# Fitting a nanobody to a DUF1330 domain

How do you grip a surface where charged and greasy side chains lie side by side? Our target, a DUF1330 domain-containing protein from Rhodobacterales, presents a helix bearing glutamates and an arginine, next to hydrophobic strand residues and a short loop. A binder must cover nonpolar surface while compensating the polar groups it takes away from water.

Nothing here is measured at the bench: the structures and the effects on binding are all computed predictions.

The target sequence: MAIKGGSSMSKGYIIAHIDVHNAEKFGQFREMSASVLSEFGGKVLVGNPTAEQREGQMKSLTIVVEFPDVDTARRFYESQGYGEARAVRQQAADTDLMIVEGV

The starting nanobody: QLQLVESGGGLVQAGGSLRLSCTASGFTSAMGWFRQGPGKEREFVASIGRYTGNTYYADSVKGRFTISRDNAKNTLYLQMNSLKSEDTAVYYCAADDPASFLPPGNERAYAYWGKGTRVTVSS

This is the structural model for those sequences.
């Protein structure tokens, strides 16, 4: 039986692997998304393009963003503000993205 | 290779004002100012986005410093008012790594750095 702790909630995570092919538009996406992240309490834990590849073939930029819970991560992703930012990202980069609940 | 050149540093009396400039040799996304005072670690001062124009300031300079930019001239500015002796530092212009996704106050978000311009505030 899995019981979540009484005083704390499991965090929600957006994990993405990104290949950027238009750095200027990706910069625009980053600025647009920053305001939305702040609104939803998103905290960037990983965003450095220097990830060390050990196994498999992953796109080179790894992003990890932490939210207060997984429902908040979903609402961020589905928000109008992020939707506008996502459209710019899609012109600038190829992205694999998932939403994951933490432990 | 992107180059950033600061200017406008100098000696100024406490309570005075000074305007720093930084000219970039090419395209930049977000830009910022950092400073390193005597015996201190380099610290964030202010940043400004290219597209949104959103600005961020360290608490120690809010209300006294204003960051701005002129994209047509590839130039970043820092207007420093009500200067204090604690503002004495080498001021560095920085431009972000557009392929990274780090917050604007994090020094690691910036891939390009000027050599700095010295500001001395006398009492």
């Amino acid at each position: 039986m899995a019981i979540k702790g009484g005083s704390s909630m499991s965090k929600g995570y957006i994990i993405a692997h990104i290949d950027v092919h238009n750095a200027e538009k990706f910069g625009q996406f980053r600025e647009m998304s920053a305001s939305v992240l702040s609104e939803f309490g998103g905290k960037v834990l990983v965003g450095n393009p220097t990830a060390e590849q050990r196994e498999g073939q992953m796109k080179s930029l790894t992003i990890v963003v932490e939210f207060p819970d997984v429902d908040t991560a979903r609402r961020f992703y589905e928000s109008q503000g992020y939707g506008e930012a996502r459209a710019v990202r899609q012109q600038a980069a190829d992205t694999d993205l998932m939403i994951v609940e933490g432990v | 290779q992107l180059q950033l050149v600061e200017s406008g540093g100098g000696l100024v009396q406490a309570g005075g004002s000074l305007r720093l400039s930084c000219t970039a040799s090419g395209f930049t996304s977000a830009m910022g100012w950092f400073r390193q005072g005597p015996g201190k670690e380099r610290e964030f001062v202010a940043s400004i986005g290219r597209y949104t124009g959103n600005t961020y300031y360290a608490d120690s300079v809010k209300g006294r410093f204003t960051i701005s930019r002129d994209n047509a001239k590839n130039t970043l500015y820092l207007q420093m008012n009500s200067l204090k002796s604690e503002d004495t530092a080498v001021y560095y212009c920085a431009a972000d790594d557009p392929a990274s996704f780090l917050p604007p106050g994090n020094e690691r978000a910036y891939a390009y750095w000027g050599k700095g311009t010295r500001v001395t505030v006398s009492s």

We number sequentially along each chain, without an antibody scheme. At the outset, binder residues R50, Y51 and T52 gather around target E31. The binder's long loop, from D96 onward, engages target R30 and sets its F101 between helix and strands. Each round makes one mutation in the parent sequence, meaning the best binder so far.

## Round 1: A99→Y

We begin in the long loop with A99→Y, and predicted binding stays put. Alanine only grazes target F26, R30, P49 and L61, whereas tyrosine rests against V20 and P49. Meanwhile, binder D97, S100 and L102 lose contacts with target R30, P49 and G47, respectively. Gains and losses may cancel, and we keep alanine.

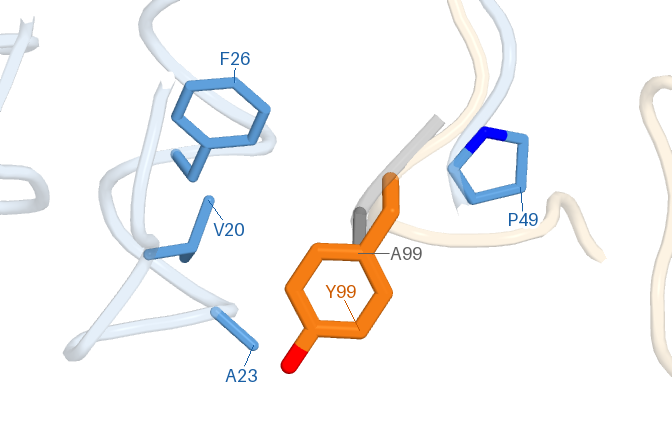
A99→Y, with the old side chain gray, the new one orange, and target V20, A23, F26 and P49 blue. Throughout, dashed lines are the polar contacts of just the one model drawn; the text counts only contacts that most of the models share.

## Round 2: T52→Y

Set T52→Y against the parent sequence, and the predicted advantage goes to the variant. Threonine's side-chain hydrogen bond to target E31 disappears, but the backbone bond survives, and the ring spreads across target Q28, E31 and M32. Binder S29 also gains a hydrogen bond to target R30, and binder N54 to the E31 backbone. Broader coverage of the helix plausibly helps. We carry Y52 forward.

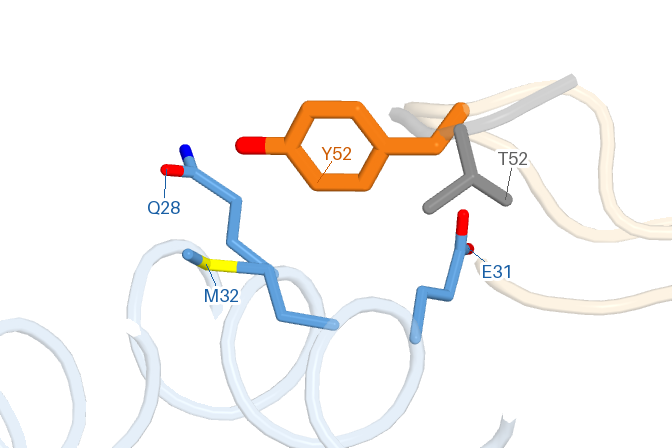
T52→Y beside target Q28, E31 and M32.

## Round 3: G49→N

G49→N makes the nanobody bind about the same, by prediction. Glycine hardly reaches target E31, while asparagine leans on it. Binder P98 and A99 gain contacts, but binder Y52 leaves target Q28 and binder N54 loses its hydrogen bond. It looks like an even exchange, and glycine stays.

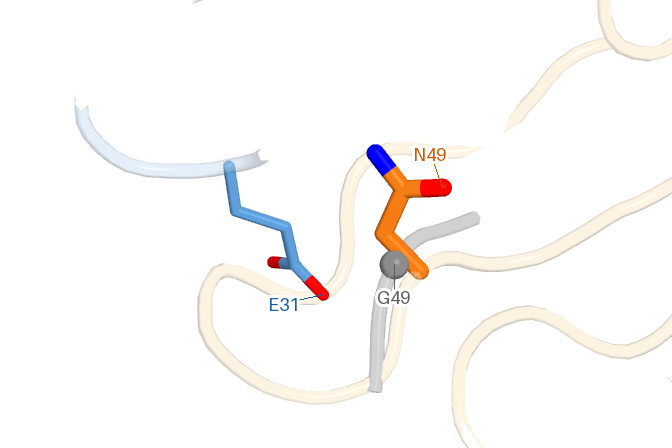
G49→N next to target E31.

## Round 4: N54→F

The N54→F variant is a weaker predicted binder than the parent sequence. Asparagine's amide hydrogen-bonds to the backbone of target E31. Phenylalanine lies against that residue but has no polar group to offer, so we may be trading a directed bond for less useful contact. We retain N54.

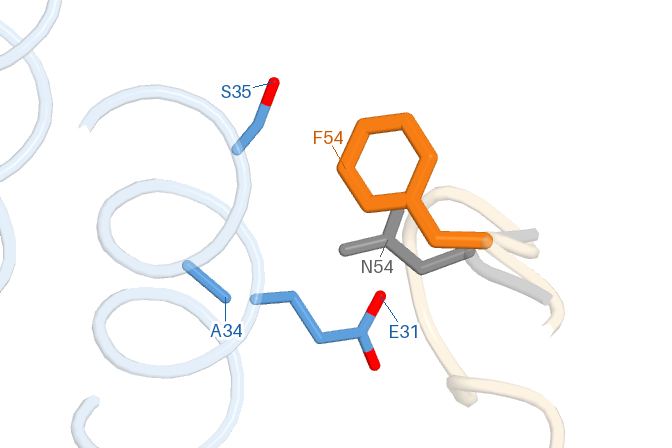
N54→F with target E31, A34 and S35.

## Round 5: F101→V

With F101→V, computed binding goes down sharply. Phenylalanine nestles among target F29, R30, L37, V44 and I63. Valine keeps the main-chain hydrogen bond to target G47 and touches F26, R30, G47 and I63, but misses F29, L37 and V44. The likely lesson is that a small hydrophobic side chain cannot fill this pocket. F101 stays.

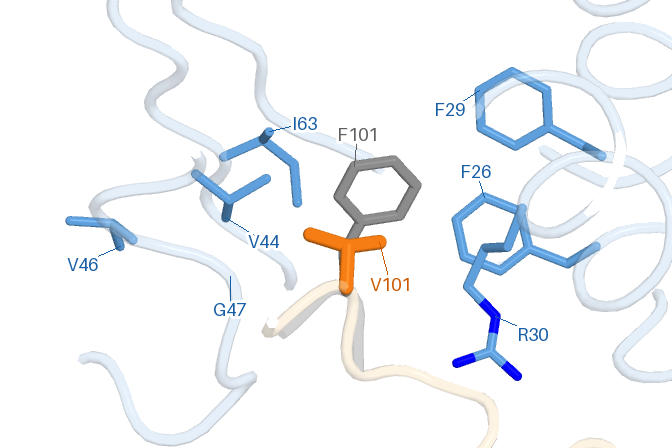
F101→V among target F26, F29, R30, V44, V46, G47 and I63.

## Round 6: N54→H

Between N54→H and the parent sequence, the prediction favors the parent. Histidine can form hydrogen bonds, yet here it merely brushes target E31, and asparagine's bond to that backbone is gone. Taken with phenylalanine, this suggests that the amide's size and geometry suit the spot better than a ring does. We keep asparagine.

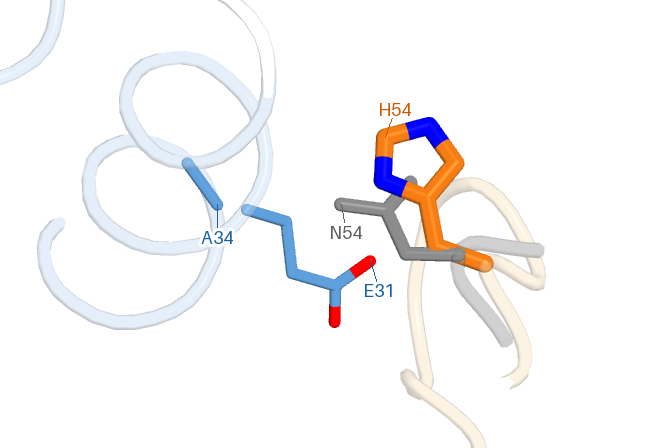
N54→H near target E31 and A34.

## Round 7: Y52→H

Y52→H is expected to make the nanobody bind worse. The smaller ring preserves the backbone bond to target E31 and still meets E31 and M32, but no longer covers Q28. Binder N54 also loses its hydrogen bond. Tyrosine's longer reach seems useful, and it remains.

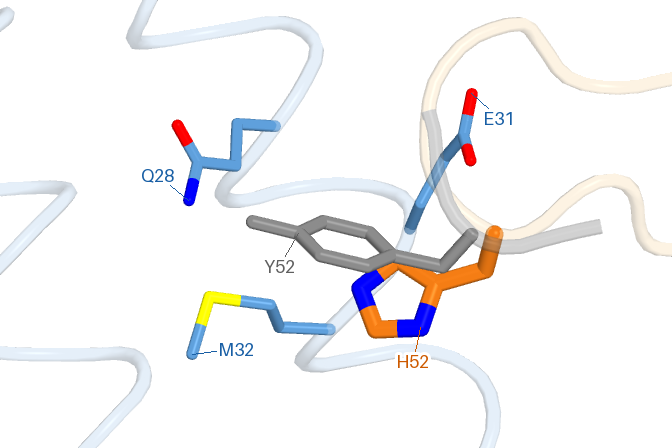
Y52→H against target Q28, E31 and M32.

## Round 8: G49→V

The G49→V variant is modelled as a weaker binder than the parent sequence. Valine adds contact with target E31, while binder Y52 leaves target Q28, binder N54 loses its bond, and binder P103 leaves target V44. Asparagine causes some of the same losses at no predicted cost, so contacts explain this only partly. Perhaps branching close to the backbone is harder to accommodate. Glycine stays.

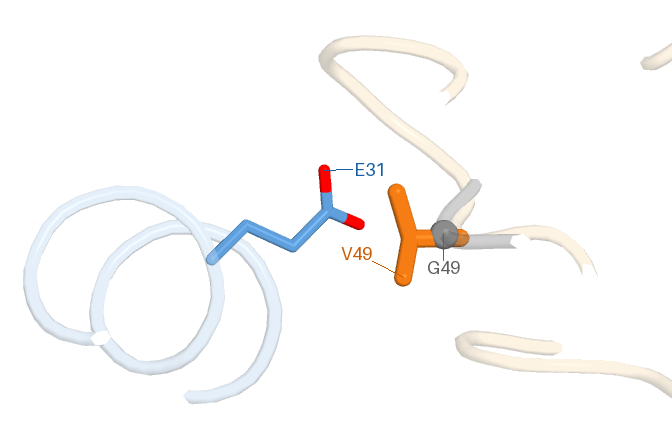
G49→V alongside target E31.

## Round 9: P98→S

After P98→S, predicted binding holds roughly level. Proline skims target F26 and R30, whereas serine touches target A23 and hydrogen-bonds to R30. However, the backbone of binder D97 gives up its own bond to that arginine, which may simply be swapping partners. The parent sequence is unchanged.

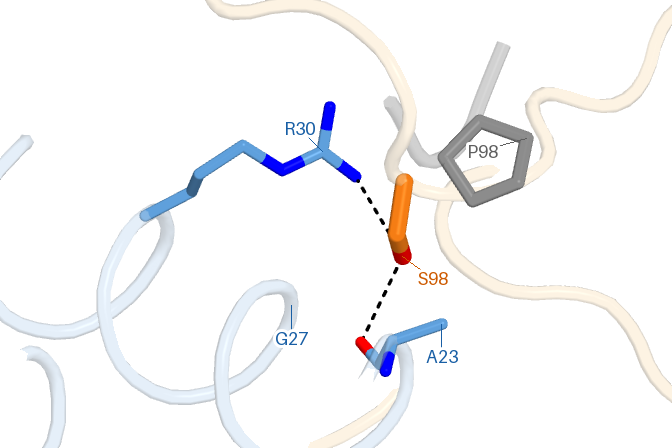
P98→S with target A23, G27 and R30.

## Round 10: P103→L

Compare P103→L with the parent sequence, and the parent has a large predicted advantage. Proline sits against V44 on a target strand. Leucine finds no lasting contact, and binder F101 loses touch with target L37. Proline's constrained backbone may shape the loop so that the phenylalanine seats properly. We keep P103.

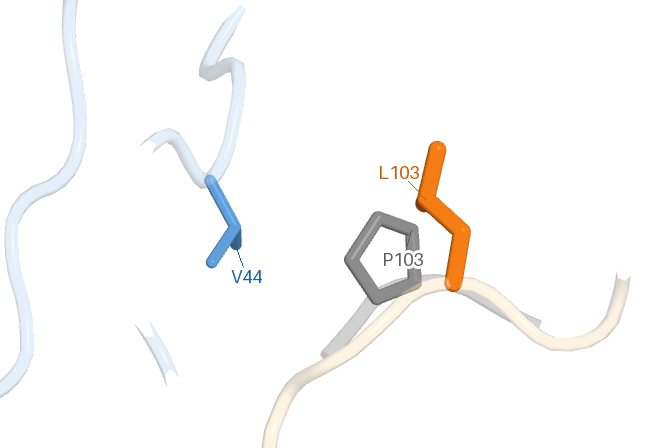
P103→L near target V44.

## Round 11: A99→Y

A99→Y, now made in the parent sequence carrying Y52, is predicted to make the nanobody bind better. Alanine has only glancing contact with target P49 and L61. Tyrosine reaches the nonpolar side chains of target V20 and A23, and this time nothing is lost elsewhere. That may explain the contrast with round 1: a mutation's value can depend on its background. Y99 joins Y52.

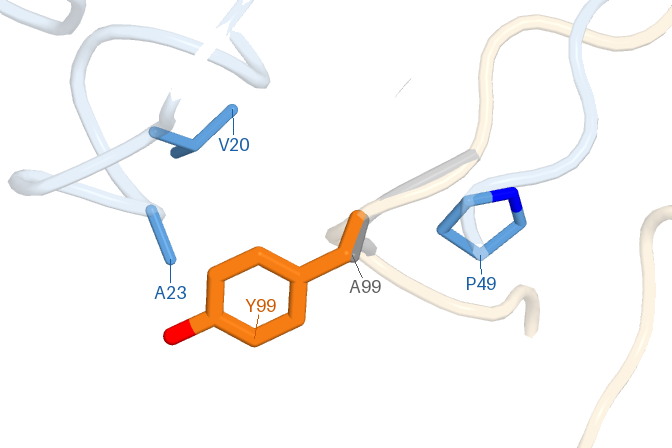
A99→Y beside target V20, A23 and P49.

## Round 12: Y51→R

The Y51→R variant is a far weaker predicted binder than the parent sequence. Tyrosine lies along target G27, Q28 and E31 and hydrogen-bonds to the backbone of E24. Arginine might seem a natural partner for those glutamates, but the variant cannot be placed reliably, so we cannot interpret its contacts. Possibly a flat ring suits the space over the target's glycine. Y51 stays.

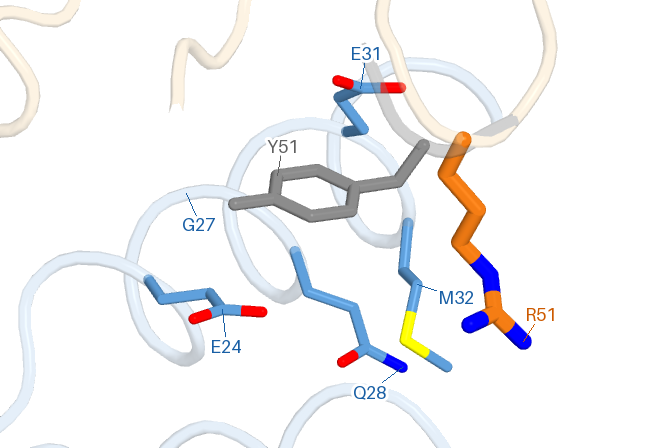
Y51→R with target E24, G27, Q28, E31 and M32.

## Round 13: Y52→N

With Y52→N, expected binding falls steeply. Asparagine keeps the backbone bond and contact with target E31 but leaves Q28 and M32 uncovered. The hydrogen bonds from binder S29 and N54, which arrived with tyrosine, vanish too. Like threonine, it appears too short to span this stretch of helix, so we retain Y52.

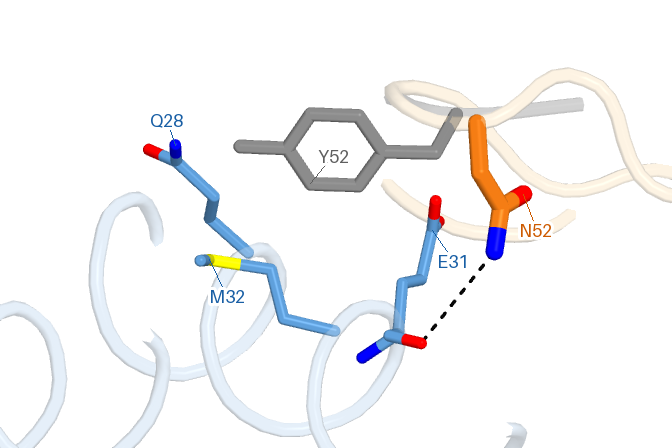
Y52→N facing target Q28, E31 and M32.

## Round 14: Y52→K

Y52→K versus the parent sequence: the computed advantage lies heavily with the parent. Despite its positive charge, lysine forms no salt bridge with target E31 and keeps only the backbone bond. The ring's packing is lost, along with hydrogen bonds from binder S29, N54 and D97. Opposite charge is apparently no substitute for a broad aromatic face. Tyrosine stays.

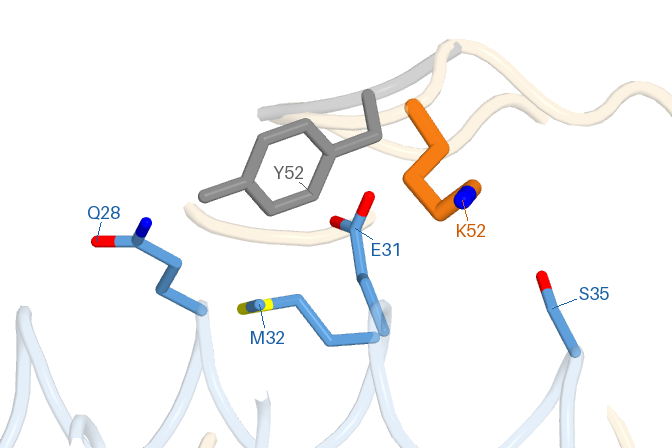
Y52→K near target Q28, E31, M32 and S35.

## Round 15: D96→F

D96→F makes the nanobody bind better in the prediction. Aspartate forms a salt bridge with target R30, and phenylalanine lies against that arginine instead. Exposed salt bridges often yield little because water competes for the charges, while aromatic rings pair well with arginine.

The benefit may also come from the surrounding loop. Binder S100 and the backbone of binder R108 gain hydrogen bonds to target N48, and binder F101 settles against target G47, although binder D97 loses its bond to target R30. We carry F96 forward.

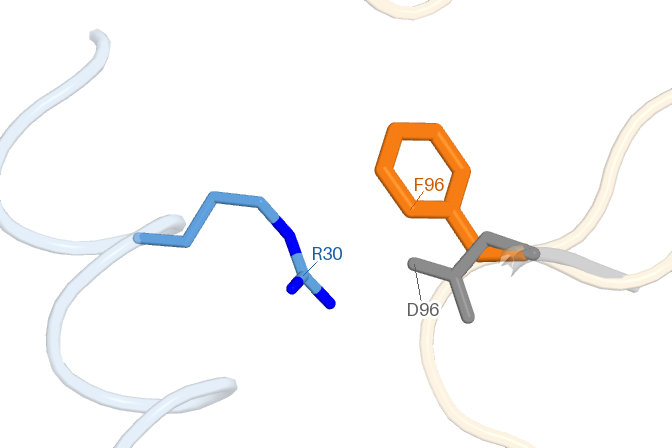
D96→F next to target R30.

## Round 16: S100→W

The S100→W variant is computed to be a much weaker binder than the parent sequence. Tryptophan keeps the backbone bond to target R30 and spreads over target N48, P49 and T50. But N48 loses its hydrogen bonds to the serine and to binder R108, plus its contact with binder L102. The added bulk seems to disrupt a close polar fit. We keep serine.

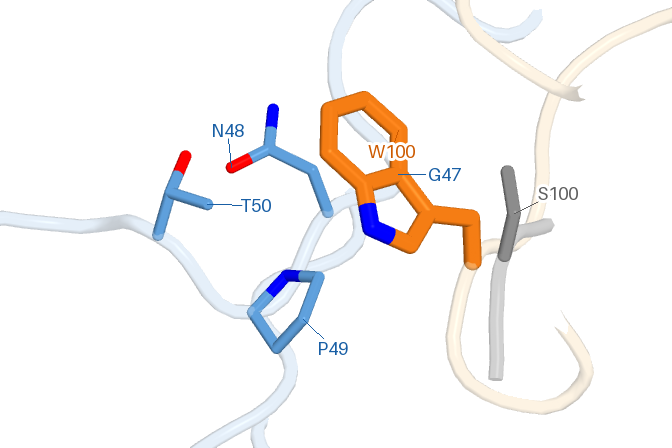
S100→W along target G47, N48, P49 and T50.

## Round 17: R50→W

For R50→W, predicted binding drops a long way. The backbone bond to target E31 persists, and tryptophan adds contact with target E24. Yet binder Y52 slips off target Q28, and binder N54 loses its bond. Similar losses are tolerated in round 3, so removing a positive charge near the target's glutamates may also matter. R50 remains.

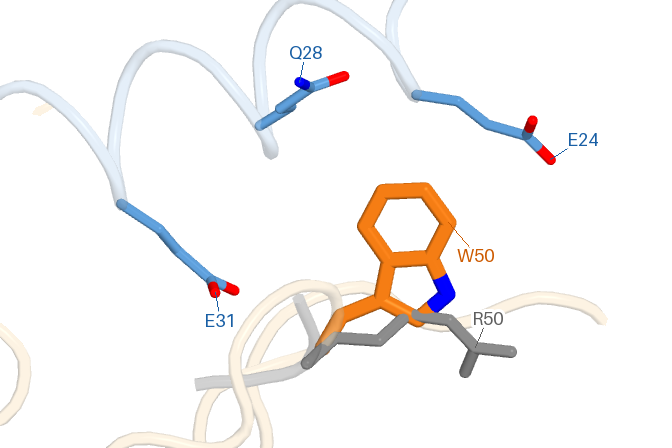
R50→W beside target E24, Q28 and E31.

## Round 18: D97→P

Weigh D97→P against the parent sequence, and the prediction strongly favors the parent. Aspartate scarcely meets target R30 and P49, and proline makes no persistent contact, so the contacts do not explain the size of the effect. Proline may force an unsuitable loop shape. D97 stays.

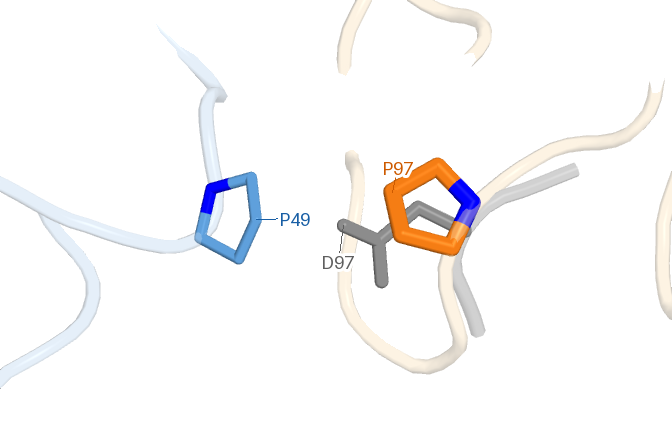
D97→P near target P49.

## T52→Y, D96→F and A99→Y together

The best design overall carries these three mutations. It is predicted to bind far better than the starting nanobody, and its interface is modelled with confidence.

Its sequence: QLQLVESGGGLVQAGGSLRLSCTASGFTSAMGWFRQGPGKEREFVASIGRYYGNTYYADSVKGRFTISRDNAKNTLYLQMNSLKSEDTAVYYCAAFDPYSFLPPGNERAYAYWGKGTRVTVSS

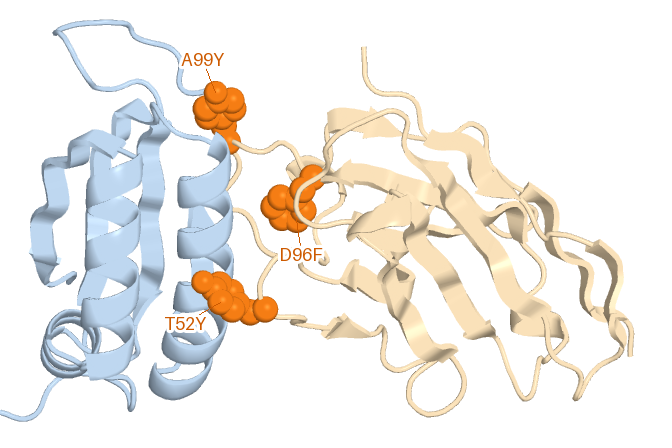
The whole final complex, with the target pale blue, the binder pale orange and the side chains that differ from the start as orange spheres.

So what does this target want? Along its helix, the predictions favor aromatic faces: binder Y51 over target G27 and Q28, binder Y52 across target Q28, E31 and M32, and binder F96 against target R30. Beside the helix, they favor a large hydrophobic ring at binder position 101 and, with Y52 present, a tyrosine at 99 reaching target V20 and A23.

Around those rings, they favor compact hydrogen-bonding side chains, with binder N54 meeting the backbone of target E31 and binder S100 meeting target N48. They also favor keeping binder R50, D97 and P103, whose importance seems to exceed their direct contacts.

Finally, the predictions argue against shrinking the binder's rings at 52 or 101, putting rings at 54 or 100, introducing valine at 49, or trading the tyrosines at 51 and 52 for positive charges simply because the target has glutamates nearby.